# Substitutions in a minibinder against Acrocarpospora macrocephala FMN reductase

The target was FMN reductase from Acrocarpospora macrocephala, possibly a single domain of it.

Target sequence: MRVVTVVGNPKPLSRTFRAAEAVVAALVGRPPDEAVDIIGLGADLMDWTSSTVAQKVDLLASADLAVIASPTYKGSYTGLLKIFLDRIAAGRLAGVTAIPVMLAADPRHALAGEVHLKPVLSELGASCPTSAVFLHEDRFDDPAALDAWLPAARRQLRSLLPAEAPR

Starting binder: QTIEEVFEENWTSGTLAEQYLRLARGFFELAEEYRRNGEAGSPDFKEALKLALVALRLAVDNLLDEARAQ

Folding the sequences together gives this model.
Amino acid sequence: MRVVTVVGNPKPLSRTFRAAEAVVAALVGRPPDEAVDIIGLGADLMDWTSSTVAQKVDLLASADLAVIASPTYKGSYTGLLKIFLDRIAAGRLAGVTAIPVMLAADPRHALAGEVHLKPVLSELGASCPTSAVFLHEDRFDDPAALDAWLPAARRQLRSLLPAEAPR
Amino acid sequence: QTIEEVFEENWTSGTLAEQYLRLARGFFELAEEYRRNGEAGSPDFKEALKLALVALRLAVDNLLDEARAQ
């Protein structure tokens, strides 16, 4: 199983980046195989002929499981994430199972991933069988942060995930 | 009551199904309050209804998932 994270935070190695890793660790018990920290692509994001961006798109499209994470800006995911997603042809993520993850300081954004991010990922061809994850940006690393989400997510991802860890 | 307050009061603890169901109920109640106050055309009324529907769909999805697991 190939696991990739894609992170749309304007700061590298952000809390959003660490939250994406935490979701992977909670689901599969290990780090992702690859991580795309979109800010690291820099000016290549504005170059529609960039082979570097194309390689990252291919990396995501080769994944079995992808965590797509963003902070919440203006009630939605970042424009930085959207620029990267715009480089992906509709349907290109067929065969990818994607988990939208959003971080915010305010619980009023608890549904933002479902309303704004998941529909874009579905247009790109990804399957999104779980509820989007909402995490408070200051408490994403709390041991209990994913407790409400994990039981349903493990059932919904059962065909991809290894057998449950030993008791 | 405000949209923010409905989230704060209802997105607390329990299963995802329980949390989404409380959000849905809270947003429907908020929308009814706006309607009673003559604000049924307001942006906040429309947003409360939209959020109620999203929360209700998520509640149903999670309840059906829980039923399949039993």

Nothing was tested at the bench; all structures and effects on binding are a model's predictions.

## Round 1

The starting binder received E4D, F7Y and L53R. In helix 1, E4 lay near the like-charged target D106, and F7 rested against target P107, R108, A110 and L111. L53, in helix 3, had no lasting contact.

Together, the substitutions were predicted to stabilize the complex, and the variant became the parent sequence. D4 formed a salt bridge with target R108, Y7 kept the old ring's contacts, and R53 stayed off the interface. Trading repulsion for attraction probably helped, though no substitution was tested alone.

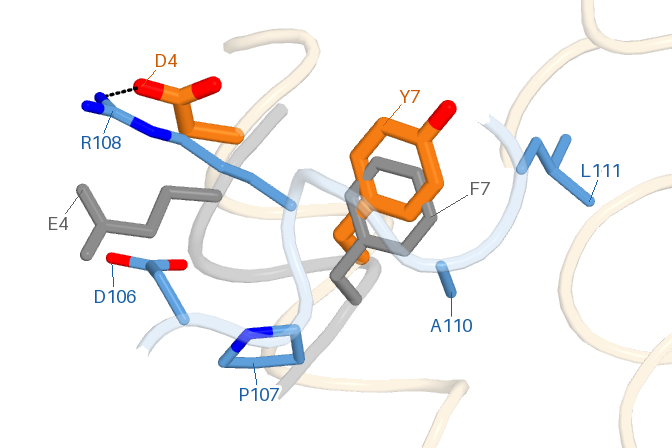
F7Y and E4D beside target D106, P107, R108, A110 and L111, with old side chains gray, new ones orange and target residues blue. Here and below, any dashes link polar atoms that lie close in one sampled model; the description keeps to bonds found in a majority of the models.

## Round 2

Y20N, L51Y and L58Q came next. Y20, in helix 2, lay against target L111 and S131. In helix 3, L51 grazed target L111 and V115, and L58 leaned on target E114.

This form was predicted to perform far worse than the parent, which was kept. It could not be placed reliably on the target. Polar amides at 20 and 58 may have removed useful nonpolar surface, or Y51 may have been too bulky.

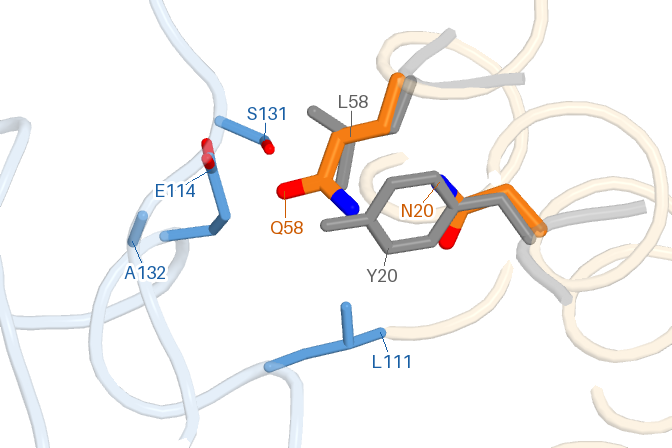
L58Q and Y20N near target L111, E114, S131 and A132.

## Round 3

D65E lengthened an acidic side chain in helix 3. D65 touched target A152, R155 and Q156, forming a salt bridge with R155.

The substitution made for a worse predicted binder and was dropped. Its binding geometry was uncertain. Charge was conserved, so the extra reach may have fitted poorly in this particular background.

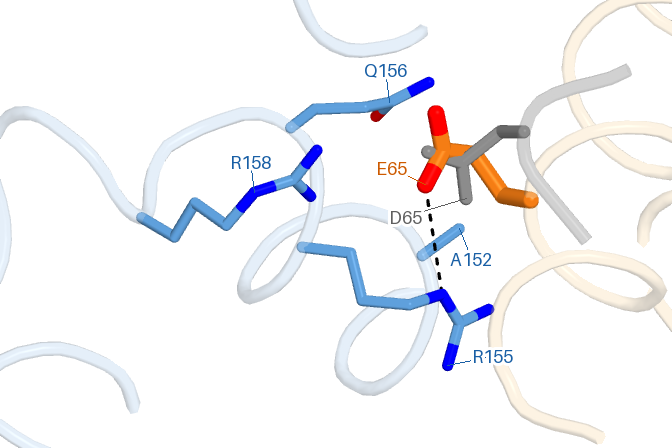
D65E near target A152, R155, Q156 and R158.

## Round 4

Q19D, Y20N and A69Q were combined. In helix 2, Q19 brushed target A148 and Y20 contacted target L111 and S131. A69, at the end of helix 3, sat against target R155.

The variant was expected to associate far less readily than the parent and was discarded. No dependable complex emerged. Y20N recurred from round 2, suggesting that the ring mattered, but it again had companions that could share the blame.

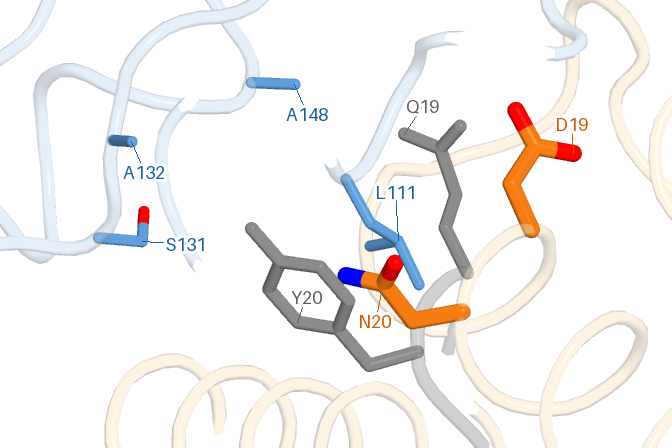
Y20N and Q19D near target L111, S131, A132 and A148.

## Round 5

This round introduced L16Y, N62M and E66L. L16, in helix 2, nestled against target A148 and W149. In helix 3, N62 hydrogen-bonded to target S131 and E66 skimmed target R155.

The predicted affinity was severely compromised, so the parent stood. The model found no convincing placement. Methionine could not replace the amide's hydrogen bond, leucine removed a charge complementary to target R155, and tyrosine may have crowded target W149.

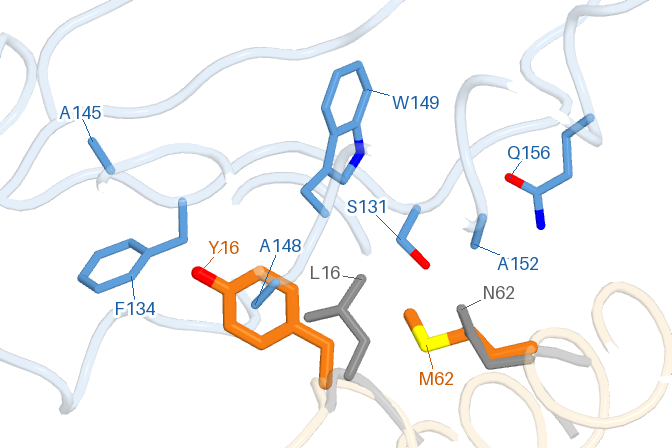
L16Y and N62M, laid onto the parent's pose, near target S131, F134, A148 and W149.

## Round 6

E39L replaced a binder loop residue that had no persistent contact with the target.

Judged against the parent, it conferred essentially no change in predicted binding and was not kept. L39 also stayed clear of the target, so its nonpolar side chain presumably had nothing there to bury against.

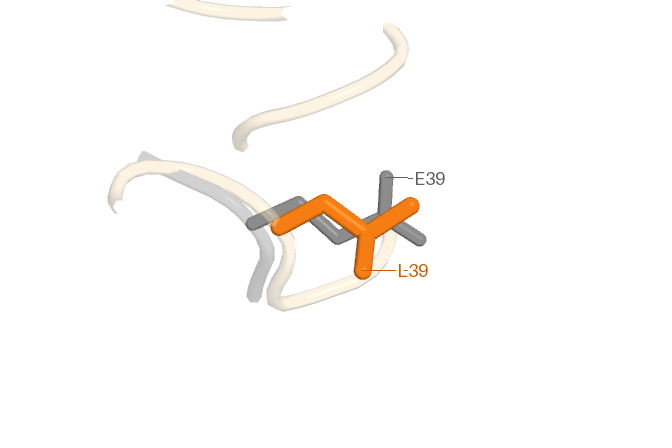
E39L, with no target residue close enough to be drawn.

## Round 7

K50F, D61E and D65E all fell in helix 3. K50 only grazed target V115, and D61 had no stable contact. D65 touched target A152 and Q156 and paired with target R155.

The combination was predicted to stabilize the complex and became the parent. F50 settled against target V115, while E61 made no lasting contact. E65 still touched target A152 and Q156, and made a hydrogen bond involving the backbone with R155. Because D65E alone had been unfavorable, the gain probably depended on its companions, most plausibly the nonpolar ring against valine.

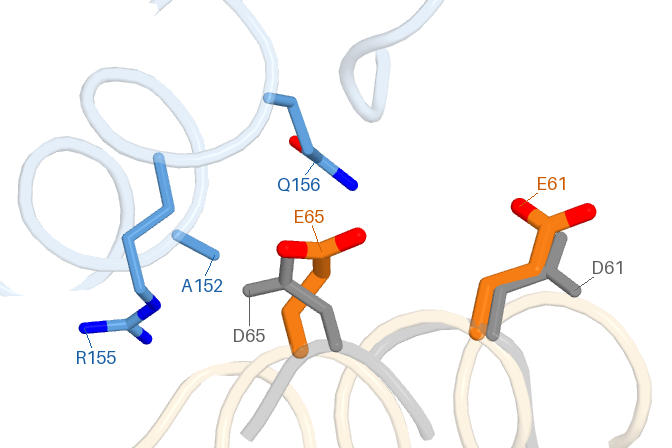
D65E and D61E near target A152, R155 and Q156.

## Round 8

Y7E, V54Q and E65W were made together. Y7 covered target P107, R108, A110 and L111, and V54, in helix 3, met target V115. E65 engaged target A152, R155 and Q156.

This form performed far worse than the parent in the prediction and was set aside. Its position on the target was unresolved. Polar groups at 7 and 54 may have suited their largely nonpolar partners poorly, and tryptophan at 65 replaced an acid with considerable bulk.

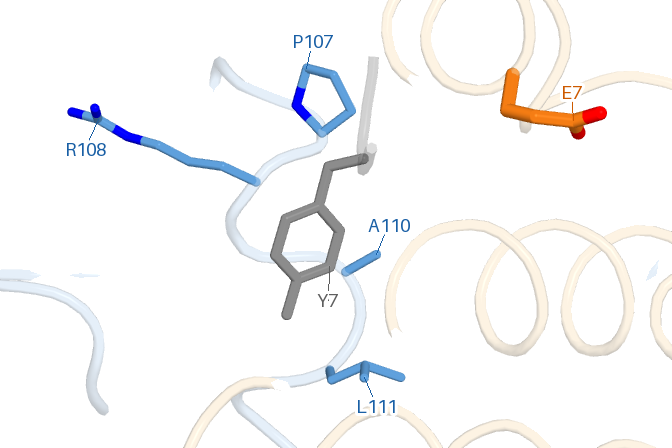
Y7E, laid onto the parent's pose, near target P107, R108, A110 and L111.

## Round 9

A17G removed a methyl group from helix 2, at a position with no steady target contact.

It made for a better predicted binder and was carried forward. G17 did not engage the target either, but L58 gained contact with target S131, and binder R68 came near the like-charged target R155. A small adjustment of the helices was possible, although these contacts did not clearly explain the gain.

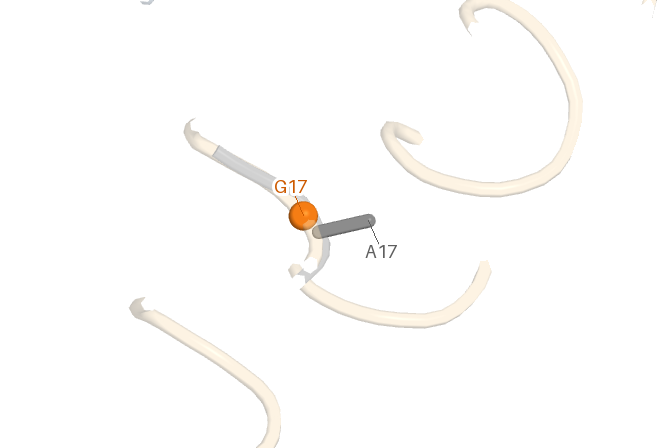
A17G, with no target residue within drawing range.

## Round 10

Q1M changed the binder's N-terminal residue, which had no sustained contact with the target.

The variant was predicted to associate far less readily than the parent and was dropped. No reliable binding mode was found. The contacts offered no explanation for so large an effect.

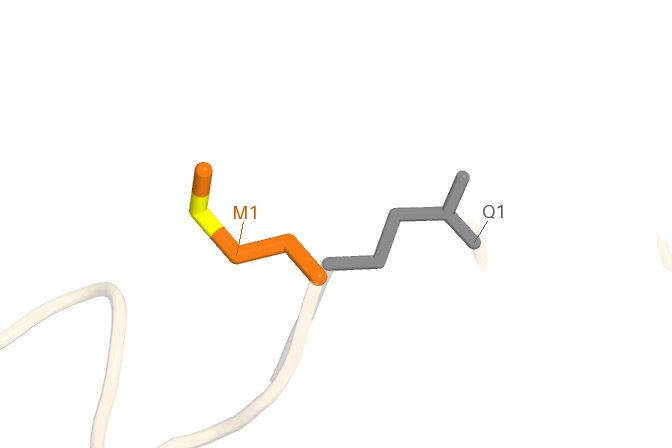
Q1M, with no target residue near enough to show.

## Round 11

Y20K, F50Y and R68Y were applied. Y20 lay on target L111 and S131, and F50 on target V115. R68, in helix 3, touched target R155 despite their shared charge.

The computed affinity was heavily compromised, leaving the parent in place. The complex could not be modelled with confidence. As with asparagine, losing the ring at 20 may have uncovered target L111, though the added hydroxyl at 50 or the ring at 68 could also have contributed.

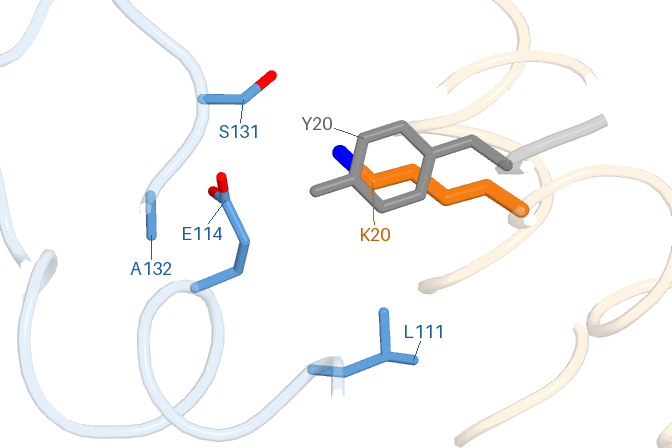
Y20K near target L111, E114, S131 and A132.

## Round 12

Q1M was combined with W11D and L64R. W11, in the loop after helix 1, rested on target P107, A110 and F134. Neither Q1 nor L64, in helix 3, held a target contact.

Against the parent, the set conferred greatly diminished predicted binding and was rejected. None of the new residues engaged the target. Y20 lost target S131, while E65 gained a backbone hydrogen bond with target R155. Losing the indole's nonpolar contacts was a plausible cause, but Q1M had been enough for a large drop by itself.

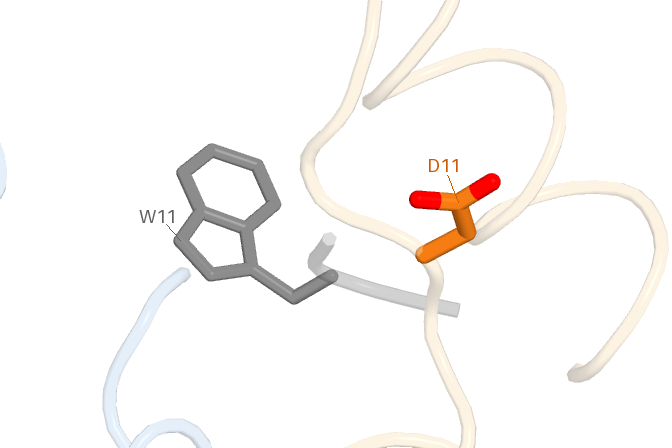
W11D, with the old binder laid onto the new pose and no target residue close enough to draw.

## Round 13

Y7K, L16K and A69V followed. Y7 contacted target P107, R108, A110 and L111, L16 contacted target A148 and W149, and A69 just reached target R155.

The substitutions were predicted to destabilize the complex greatly and were not retained. No trustworthy arrangement was obtained. Both lysines put charge against mostly nonpolar surfaces, and K7 may also have been repelled by target R108.

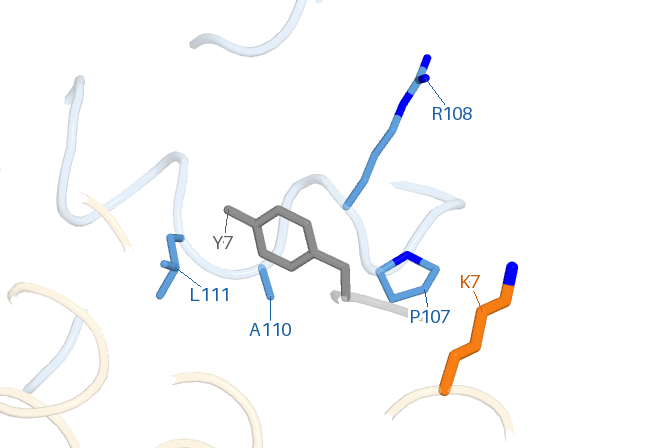
Y7K, laid onto the parent's pose, near target P107, R108, A110 and L111.

## Round 14

A55M, L58F and E65R altered helix 3. A55 lightly touched target L111, and L58 lay against target E114 and S131. E65 contacted target A152 and Q156 and by now formed a salt bridge with R155.

This form was expected to perform far worse than the parent, which remained. Its docking was uncertain. R65 would have turned attraction to target R155 into repulsion, and the larger residues at 55 and 58 may have crowded the interface.

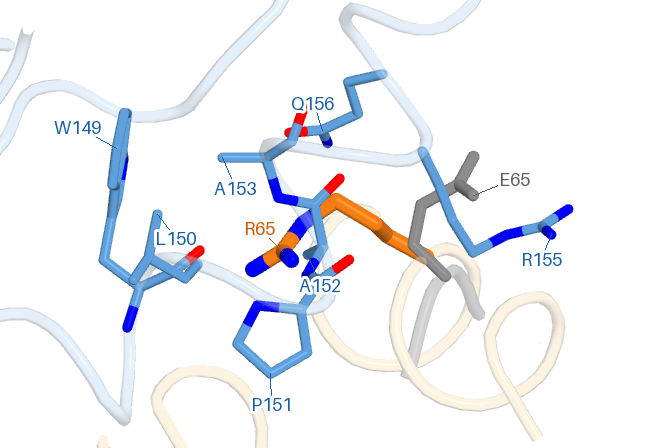
E65R, laid onto the parent's pose, near target W149, A152, R155 and Q156.

## Round 15

Y7I, W11R and R68D were introduced. Y7 spanned target P107, R108, A110 and L111, W11 touched target P107, A110 and F134, and R68 abutted target R155.

They made for an about equally good predicted binder, and the parent was kept. The binder shifted on the target. I7 met target P107 and F134, R11 formed a salt bridge with target D142 beside the like-charged R139, and D68 made no steady contact. Binder I3 reached target P107, and binder F27 reached target R108 and L111. However, D4 lost target R108, and L16 lost target A148. The new contacts apparently offset the lost ones.

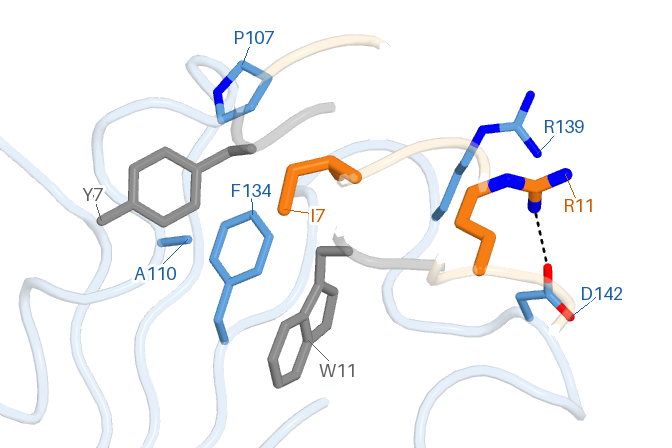
Y7I and W11R, with the old binder laid onto the new pose, near target P107, A110, F134, R139 and D142.

## Round 16

E8D, F27T and L51N were combined. E8, in helix 1, skimmed target P107, and F27, in helix 2, grazed target L111. L51 sat against that same leucine.

The variant was predicted to associate far less readily than the parent and was discarded. D8 and T27 held no target contacts, while N51 still touched target L111, now joined by binder V54. D4 no longer lay against target R108, Y7 lost target L111, and W11 lost target A110. Smaller, polar residues at 27 and 51 may have weakened the binder's core and its nonpolar cover of target L111, loosening helix 1.

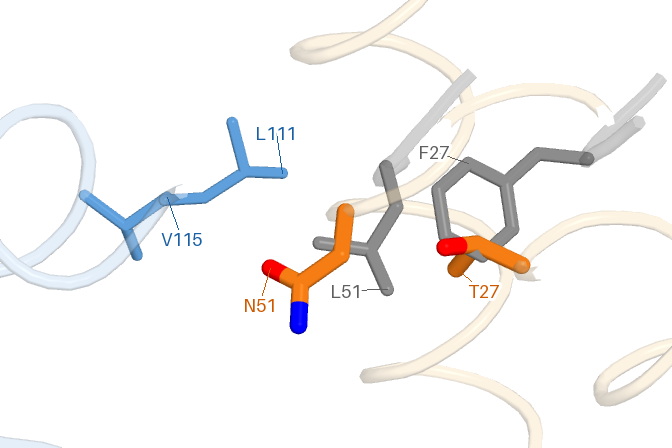
L51N and F27T near target L111 and V115.

## The final design

The best design was the round 9 variant, carrying E4D, F7Y, A17G, K50F, L53R, D61E and D65E. It was predicted to bind far better than the starting sequence, with a confidently modelled interface.

Final sequence: QTIDEVYEENWTSGTLGEQYLRLARGFFELAEEYRRNGEAGSPDFKEALFLARVALRLAVENLLEEARAQ

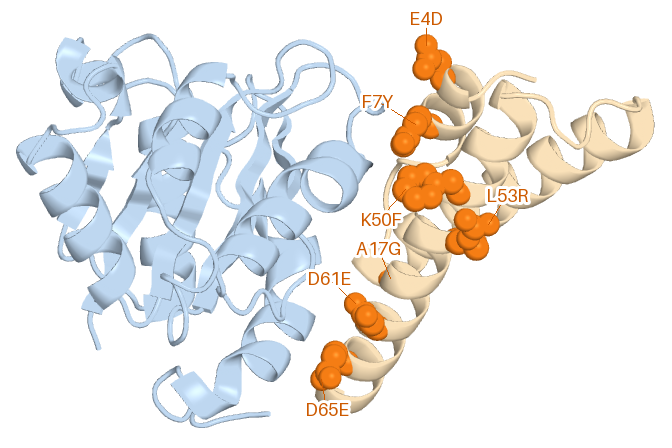
The whole final complex, with the target pale blue, the binder pale orange and side chains that differ from the start as orange spheres.

## What this target wants from a binder

The predictions favored nonpolar cover of target L111 and its surroundings, supplied by binder Y7, Y20, L23 and L51. They also favored a ring at 50 against target V115, and leucines at 16, against target A148 and W149, and at 58, against target E114 and S131. W11 covered target P107, A110 and F134, although the rings at 7 and 11 proved replaceable in a shifted pose, without net gain.

Around this patch, the favored designs matched the target's charges: an acid at binder position 4 for R108, arginine at 57 for E114, and an acid at 65 for R155. The preferred length at 65 depended on the background. Glycine at 17 was favored for unclear reasons.

The predictions generally disfavored charged or small polar residues in the nonpolar patch, added bulk at 16 or 58, and arginine or tryptophan at 65. Those changes all came in combinations, so their individual costs remain inferences. Methionine at 1 was disfavored on its own, despite replacing a residue outside the interface.